The target is a putative Zn-dependent protease from Pseudomonadota.

Target sequence, which may be one domain of the protein: MNDDMLDRLRAQTGGVRDGALLRFSIANTLLGLSRYAEAADEFREALRFDPTYSAAWKLLGKALLAANDEPGAAAAWTSGIEAAVRRGDKQAEKEMTVFLRRLPGQ

Starting nanobody (VHH), numbered sequentially along the chain: AVQLQASGGGFVQPGGSLRLSCAASGFTFLIDAMGWFRQAPGKEREFVSAINLPDGSTYYADSVKGRFTISRDNSKNTVYLQMNSLRAEDTATYYCAAAFDADGRKVSDVNYWGQGTQVTVSS

Backbone model:
Amino acid sequence: MNDDMLDRLRAQTGGVRDGALLRFSIANTLLGLSRYAEAADEFREALRFDPTYSAAWKLLGKALLAANDEPGAAAAWTSGIEAAVRRGDKQAEKEMTVFLRRLPGQ
Amino acid sequence: AVQLQASGGGFVQPGGSLRLSCAASGFTFLIDAMGWFRQAPGKEREFVSAINLPDGSTYYADSVKGRFTISRDNSKNTVYLQMNSLRAEDTATYYCAAAFDADGRKVSDVNYWGQGTQVTVSS
């Protein structure tokens, strides 16, 4: 089921349906499959399309942490907080602040 | 990976109460929201309730507002659903759900499902 969905979503990359939402959907599917490094790559693609996409910042950091890239996770949430502050997204700011504070190596 | 273990289902008379629990294990830091969905035979799985784990915000389907309460164990990755004033239409298999994003209120948002637990409300 998830592999079939992933194939269908990936077939749409590079076309007219490519964009932040498509890349986020691919990344989220990979994250659920525990393919963390690949998920991080696709979350970065979502953020190239829309740098203010708070859910993508949050999940990029989570994917990187799951892939044992703690400095990468910290960087993602720091950037996500900055973006959230600029757009007044208080909820995203609070969530990523909690994630950043709770990092074991922080 | 994340595993979800649900428990607490059973048989109860109309007007009665049940409490469901769901414990998450594995790399639970991935989980941003936990909650409950339910599915009656021949029907689609529907949202019941969810809680945002970082800030404690709670969400309910209109059909259960005022009767069901979701809560979280502060020190564990366990959520509870207190179901009061149960009705026959609450009869369903209840599924614990976990999502990486706080918007885990739709089936398509759910990243991990637990095993179902049966709730039967009958005279």

Every structure and every effect on binding described here is a computed prediction, not a measurement.

The first variant carries Phe100His, in the nanobody's CDR3 loop. The starting design cannot be placed reliably on the target, so Phe100 has no contacts to describe. Predicted affinity rises sharply with the swap, and this variant becomes the current lead. His100 forms a hydrogen bond with the target's Asn28 and rests against its Leu31 and Leu59, all helical residues. Histidine keeps a flat ring but adds nitrogens that can donate or accept hydrogen bonds, which probably suits a site where an amide lies beside hydrophobic side chains.

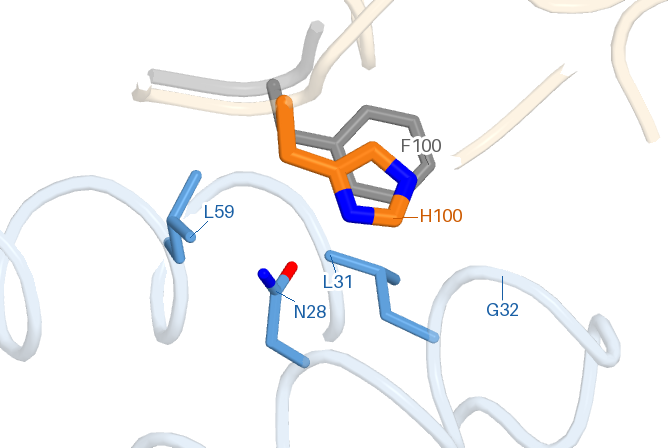
Phe100His, with the old side chain in gray, the new one in orange and the target's Asn28, Leu31, Gly32 and Leu59 in blue. Each close-up shows one of several predicted models, with close polar atoms joined by dashes; the text goes by what most predictions agree on, which may be fewer bonds.

Asp32Trp puts a large aromatic residue into CDR1. In the current lead, Asp32 forms salt bridges with the target's Lys58 and Lys62, while lying near the like charge of its Glu95. This variant is expected to be a far weaker binder. Trp32 lies against Glu95 but cannot pair with the lysines as an acid does. Losing those salt bridges apparently costs much more than any relief from repulsion gives back.

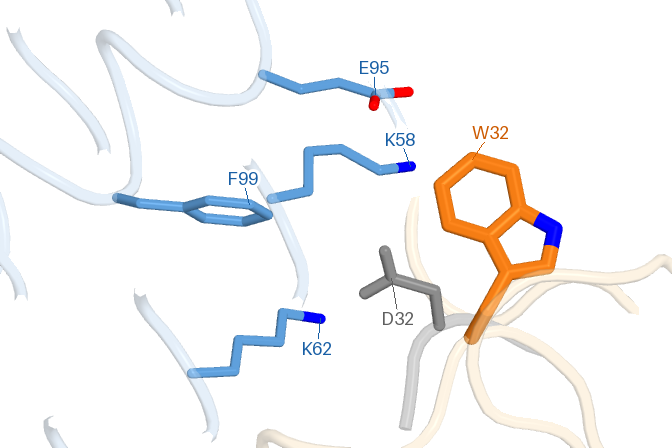
Asp32Trp beside the target's Lys58, Lys62, Glu95 and Phe99.

Asp32Glu lengthens the same lysine-pairing side chain by one methylene group and keeps its charge. Predicted affinity is essentially unchanged, and Asp32 stays. Glu32 still bridges to the target's Lys58 and Lys62 and remains near Glu95, although the binder's Asp101 loses its salt bridge to Lys58. Taken with the tryptophan result, this suggests that negative charge matters more here than exact length.

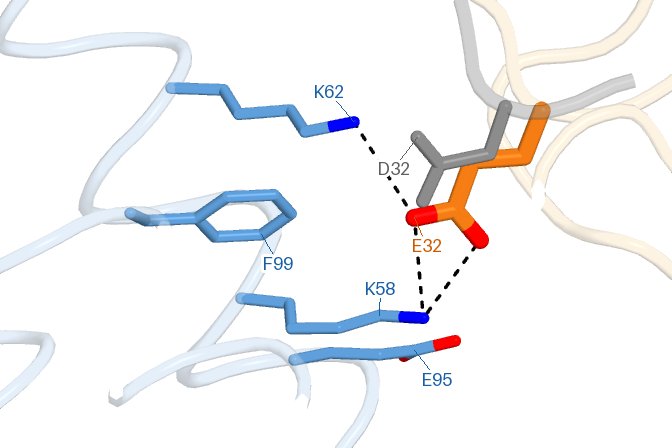
Asp32Glu with the target's Lys58, Lys62, Glu95 and Phe99.

Next door in CDR1, Ile31Met replaces a branched side chain that only grazes the target's Lys62. The predicted effect is neutral, so the swap is not kept. Met31 makes the same glancing contact, and exchanging similarly sized hydrophobic residues at so peripheral a position probably changes little that the target encounters.

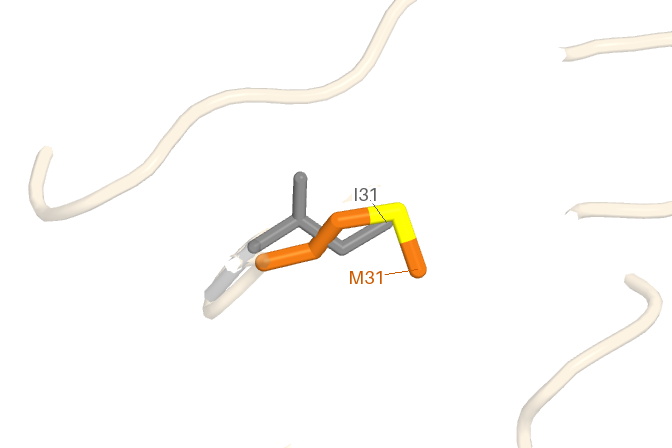
Ile31Met, with no target residue close enough to be drawn.

His100Lys puts a flexible, positively charged chain in place of the ring that hydrogen-bonds to the target's Asn28 and touches its Leu31 and Leu59. Predicted affinity falls steeply, and the nanobody no longer has a well-defined position on the target. Lysine can donate hydrogen bonds, but it lacks a flat face, and its charge may be costly to bury beside the leucines.

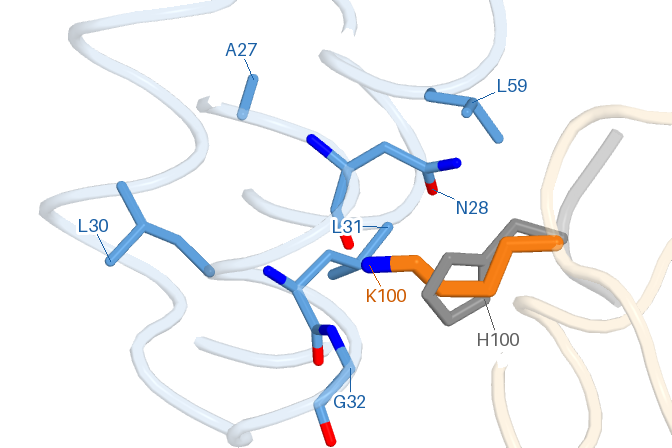
His100Lys laid onto the earlier design's pose, near target residues including Asn28, Leu31, Gly32 and Leu59.

In CDR1, Leu30Tyr exchanges a leucine lying along the target's Lys62 for a longer, aromatic side chain. The variant is predicted to bind much more weakly, and its modelled complex is too uncertain to supply new contacts. The hydrocarbon stem of a lysine offers a hydrophobic surface, and leucine may fit against it in a space that does not accommodate a rigid phenol ring.

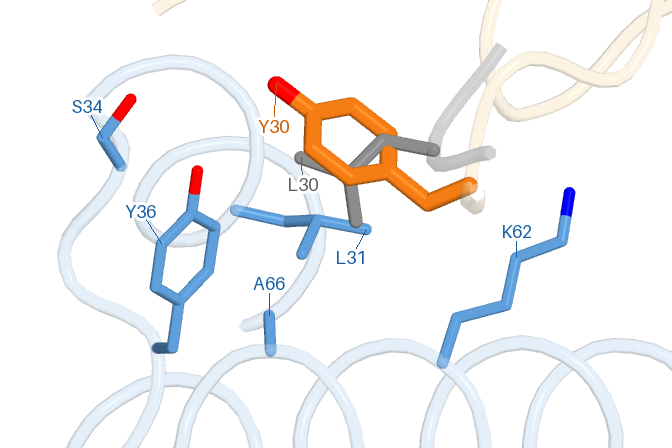
Leu30Tyr among the target's Leu31, Ser34, Tyr36, Lys62 and Ala66.

Phe29Arg alters a CDR1 residue that presses against the target's Lys62 and Leu65 and hydrogen-bonds to Lys62 through its backbone. The predicted effect is strongly negative, and no dependable binding arrangement emerges. Arginine could in principle keep the backbone bond, so the likelier causes are the loss of the hydrophobic ring and the arrival of a positive charge near a lysine.

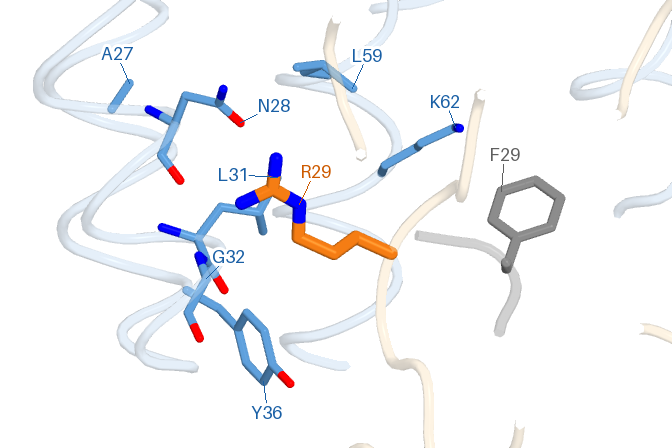
Phe29Arg laid onto the earlier design's pose, with target residues including Asn28, Leu31, Tyr36, Leu59 and Lys62.

His100Glu brings a negative charge to the spot where histidine meets the target's Asn28, Leu31 and Leu59. A far weaker binder is expected, and its placement on the target is unresolved. Glutamate could accept a hydrogen bond from asparagine, but a carboxylate holds water tightly and is probably a poor neighbor for the leucines.

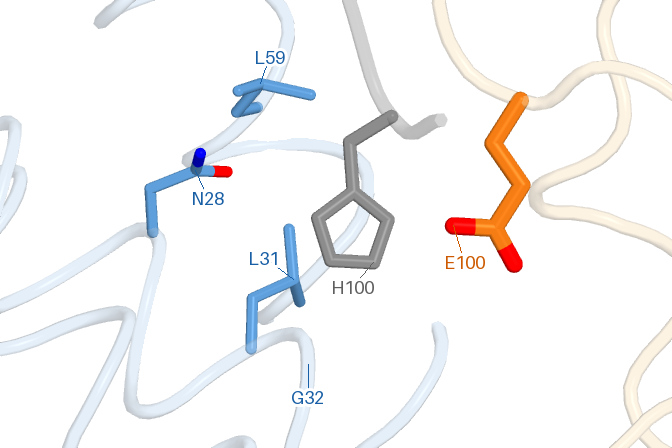
His100Glu facing the target's Asn28, Leu31, Gly32 and Leu59.

In CDR2, Pro54Asp replaces a proline that sits against the target's Glu95. Predicted affinity holds about steady, and the current lead keeps its proline. Asp54 places its negative charge close to that of Glu95, which would ordinarily be unfavorable. The contacts alone do not explain why this is tolerated, though surrounding water may soften the repulsion.

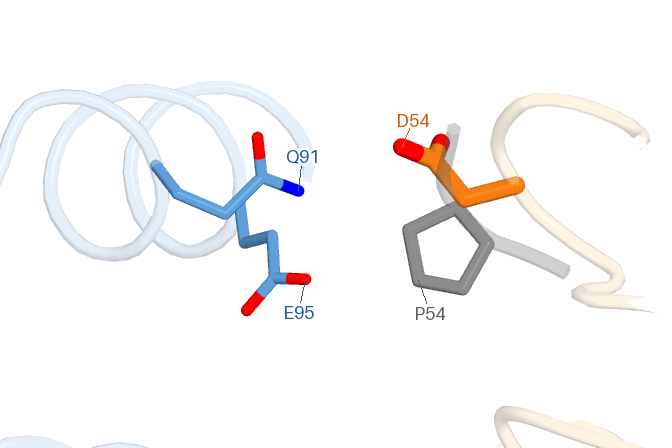
Pro54Asp near the target's Gln91 and Glu95.

His100Leu offers a purely hydrophobic side chain where the ring touches the target's Leu31 and Leu59 and bonds to its Asn28. Predicted affinity falls a long way, leaving no trustworthy model of the complex. Leucine is chemically compatible with the target's leucines, but its side chain cannot hydrogen-bond to Asn28. As with the original phenylalanine, hydrophobicity alone seems insufficient.

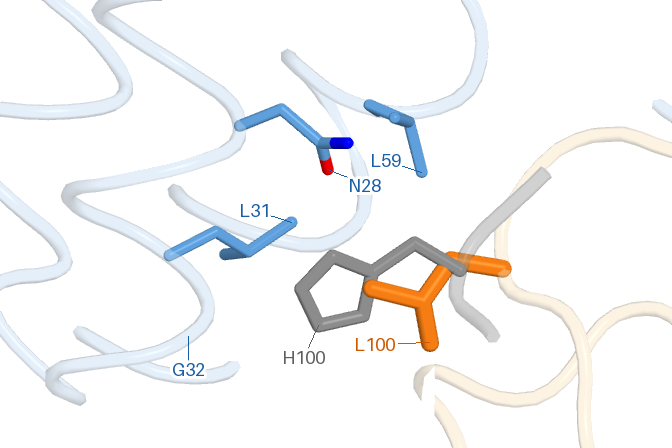
His100Leu beside the target's Asn28, Leu31, Gly32 and Leu59.

With His100Val, a smaller residue that branches near the backbone replaces the partner of the target's Asn28, Leu31 and Leu59. This variant is predicted to bind far more weakly, and it cannot be positioned with any certainty. Valine has no polar group for Asn28 and may also be too short to cover the surface that histidine reaches.

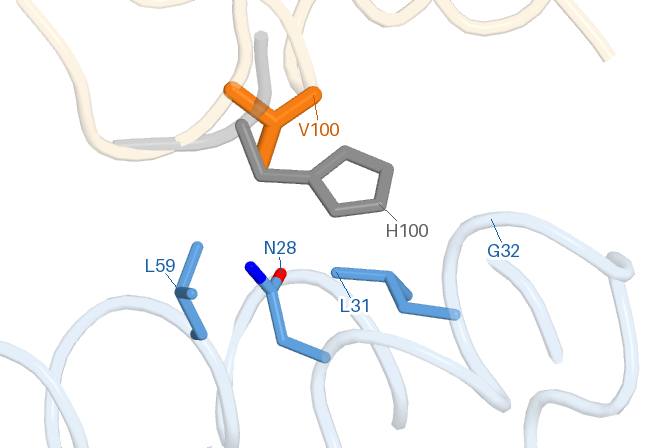
His100Val with the target's Asn28, Leu31, Gly32 and Leu59.

Leu30Trp installs the largest aromatic side chain where the binder's leucine leans on the target's Lys62. The predicted effect is large and negative, and no new contacts can be assigned reliably. The result parallels that of tyrosine and is consistent with a closely fitted site that has little room for a broad ring.

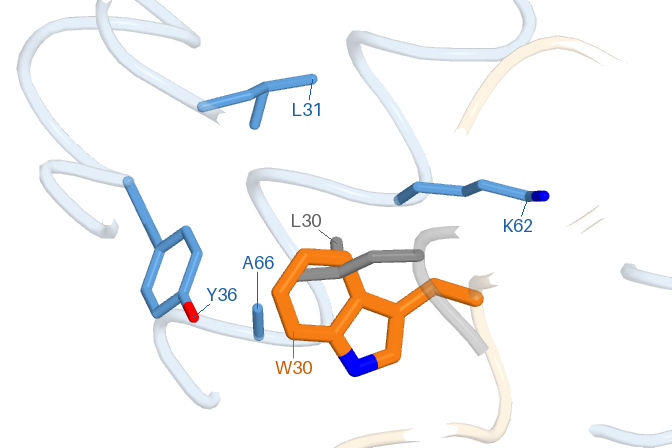
Leu30Trp among the target's Leu31, Tyr36, Lys62 and Ala66.

Pro54Phe places an aromatic ring in CDR2, where proline touches only the target's Glu95. Predicted affinity rises, and this variant, carrying both His100 and Phe54, becomes the current lead. Phe54 keeps the contact with Glu95 and extends to the target's Lys94 and Val98. The gain probably comes from covering more of this helix, where valine and the stems of the charged residues offer nonpolar surface that neither proline nor aspartate reaches.

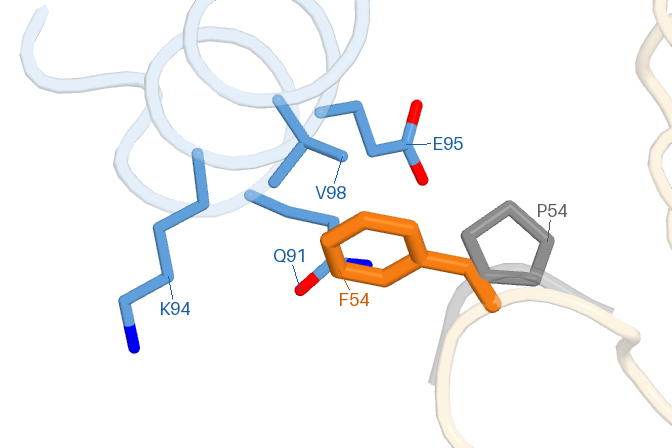
Pro54Phe alongside the target's Gln91, Lys94, Glu95 and Val98.

His100Glu is now made with Phe54 present, again replacing the ring that engages the target's Asn28, Leu31 and Leu59. Against the current lead, predicted affinity falls sharply, and the binding geometry becomes uncertain. The added contact in CDR2 apparently cannot make up for a carboxylate in place of the histidine.

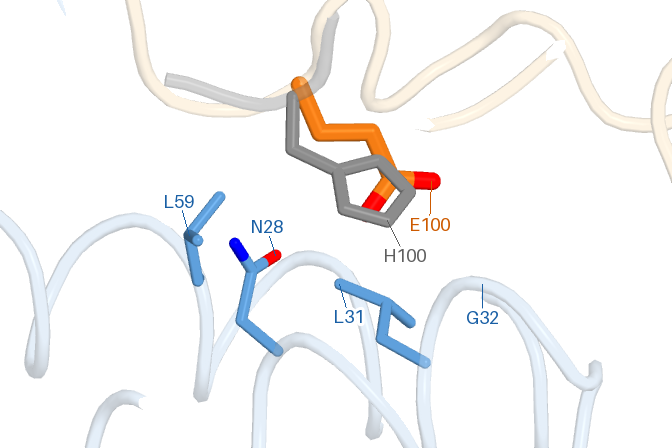
His100Glu laid onto the earlier design's pose, with the target's Asn28, Leu31, Gly32 and Leu59.

His100Met substitutes a pliable, sulfur-containing chain for the histidine lying between the target's Asn28, Leu31 and Leu59. The variant is expected to be a much weaker binder, with no settled orientation on the target. Methionine adapts well to hydrophobic surfaces but is a poor hydrogen-bond partner, which again suggests that the site needs ring shape and polarity together.

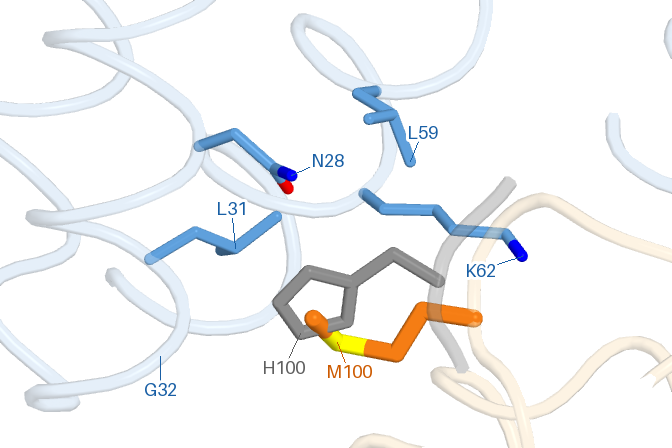
His100Met near the target's Asn28, Leu31, Gly32, Leu59 and Lys62.

Leu30Ile keeps the size of the CDR1 side chain that contacts the target's Lys62, but moves its branch closer to the backbone. Predicted affinity falls by a wide margin. Ile30 touches the target's Leu31 instead of Lys62, and the binder's Phe27 loses its contact with the target's Tyr36. The altered branching may shift the loop, implying that shape matters here as well as volume.

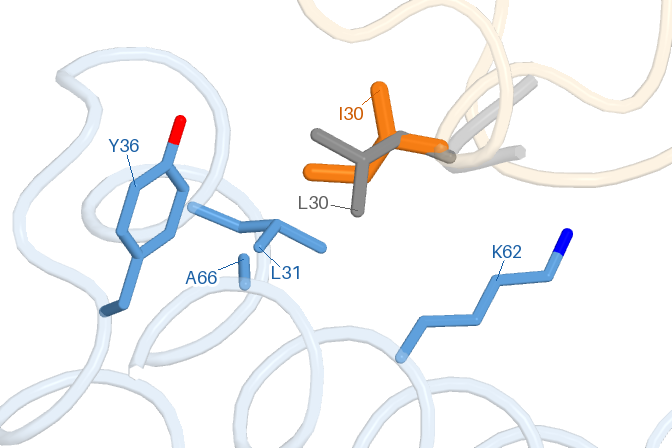
Leu30Ile with the target's Leu31, Tyr36, Lys62 and Ala66.

Ile31Trp adds bulk at the CDR1 position that just brushes the target's Lys62. The variant is predicted to bind much more weakly, and it yields no reliable complex. So slight an original contact does not explain the loss. Since methionine is tolerated, one possibility is that the large, rigid indole disturbs the loop and the neighboring residues that do engage the target.

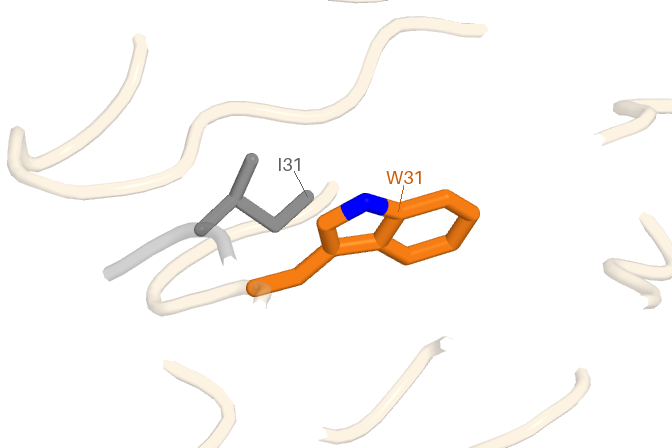
Ile31Trp, with no target residue near enough to appear.

The best design overall carries Phe100His and Pro54Phe, and it is predicted to bind far more tightly than the starting nanobody, through a confidently modelled interface.

Its sequence is: AVQLQASGGGFVQPGGSLRLSCAASGFTFLIDAMGWFRQAPGKEREFVSAINLFDGSTYYADSVKGRFTISRDNSKNTVYLQMNSLRAEDTATYYCAAAHDADGRKVSDVNYWGQGTQVTVSS

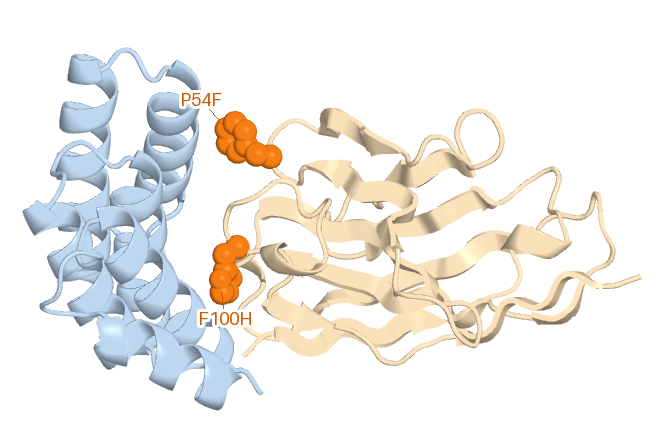
The whole final complex, with the target in pale blue, the binder in pale orange and the side chains introduced by Phe100His and Pro54Phe as orange spheres.

On this largely helical target surface, the predictions favor a histidine at binder position 100, where a polar ring can hydrogen-bond to the target's Asn28 while lying against its Leu31 and Leu59. Phenylalanine, leucine, valine, methionine, lysine and glutamate all fare much worse. They also favor an acid at binder position 32, either aspartate or glutamate, to pair with the target's Lys58 and Lys62, and a phenylalanine at position 54 to cover its Lys94, Glu95 and Val98.

In CDR1, the preferred residues are Phe29, which in the final model meets the target's Leu65 and Ala66 and bonds to Lys62 through its backbone, and Leu30, which rests on that same lysine. Other modelled contacts are not tested by any swap. The binder's Asp101 pairs with the target's Lys58, its Tyr112 touches the target's Gly32, its Phe27 lies against the target's Tyr36 and Ala66, and its Ala1 backbone hydrogen-bonds to that tyrosine.

The predictions argue against replacing the binder's His100, putting arginine at position 29, placing an aromatic ring or even isoleucine at position 30, and introducing tryptophan at position 31 or 32. Among the positions varied, added aromatic bulk is favored only at 54 in CDR2, while CDR1 does best with its existing shape and charge preserved.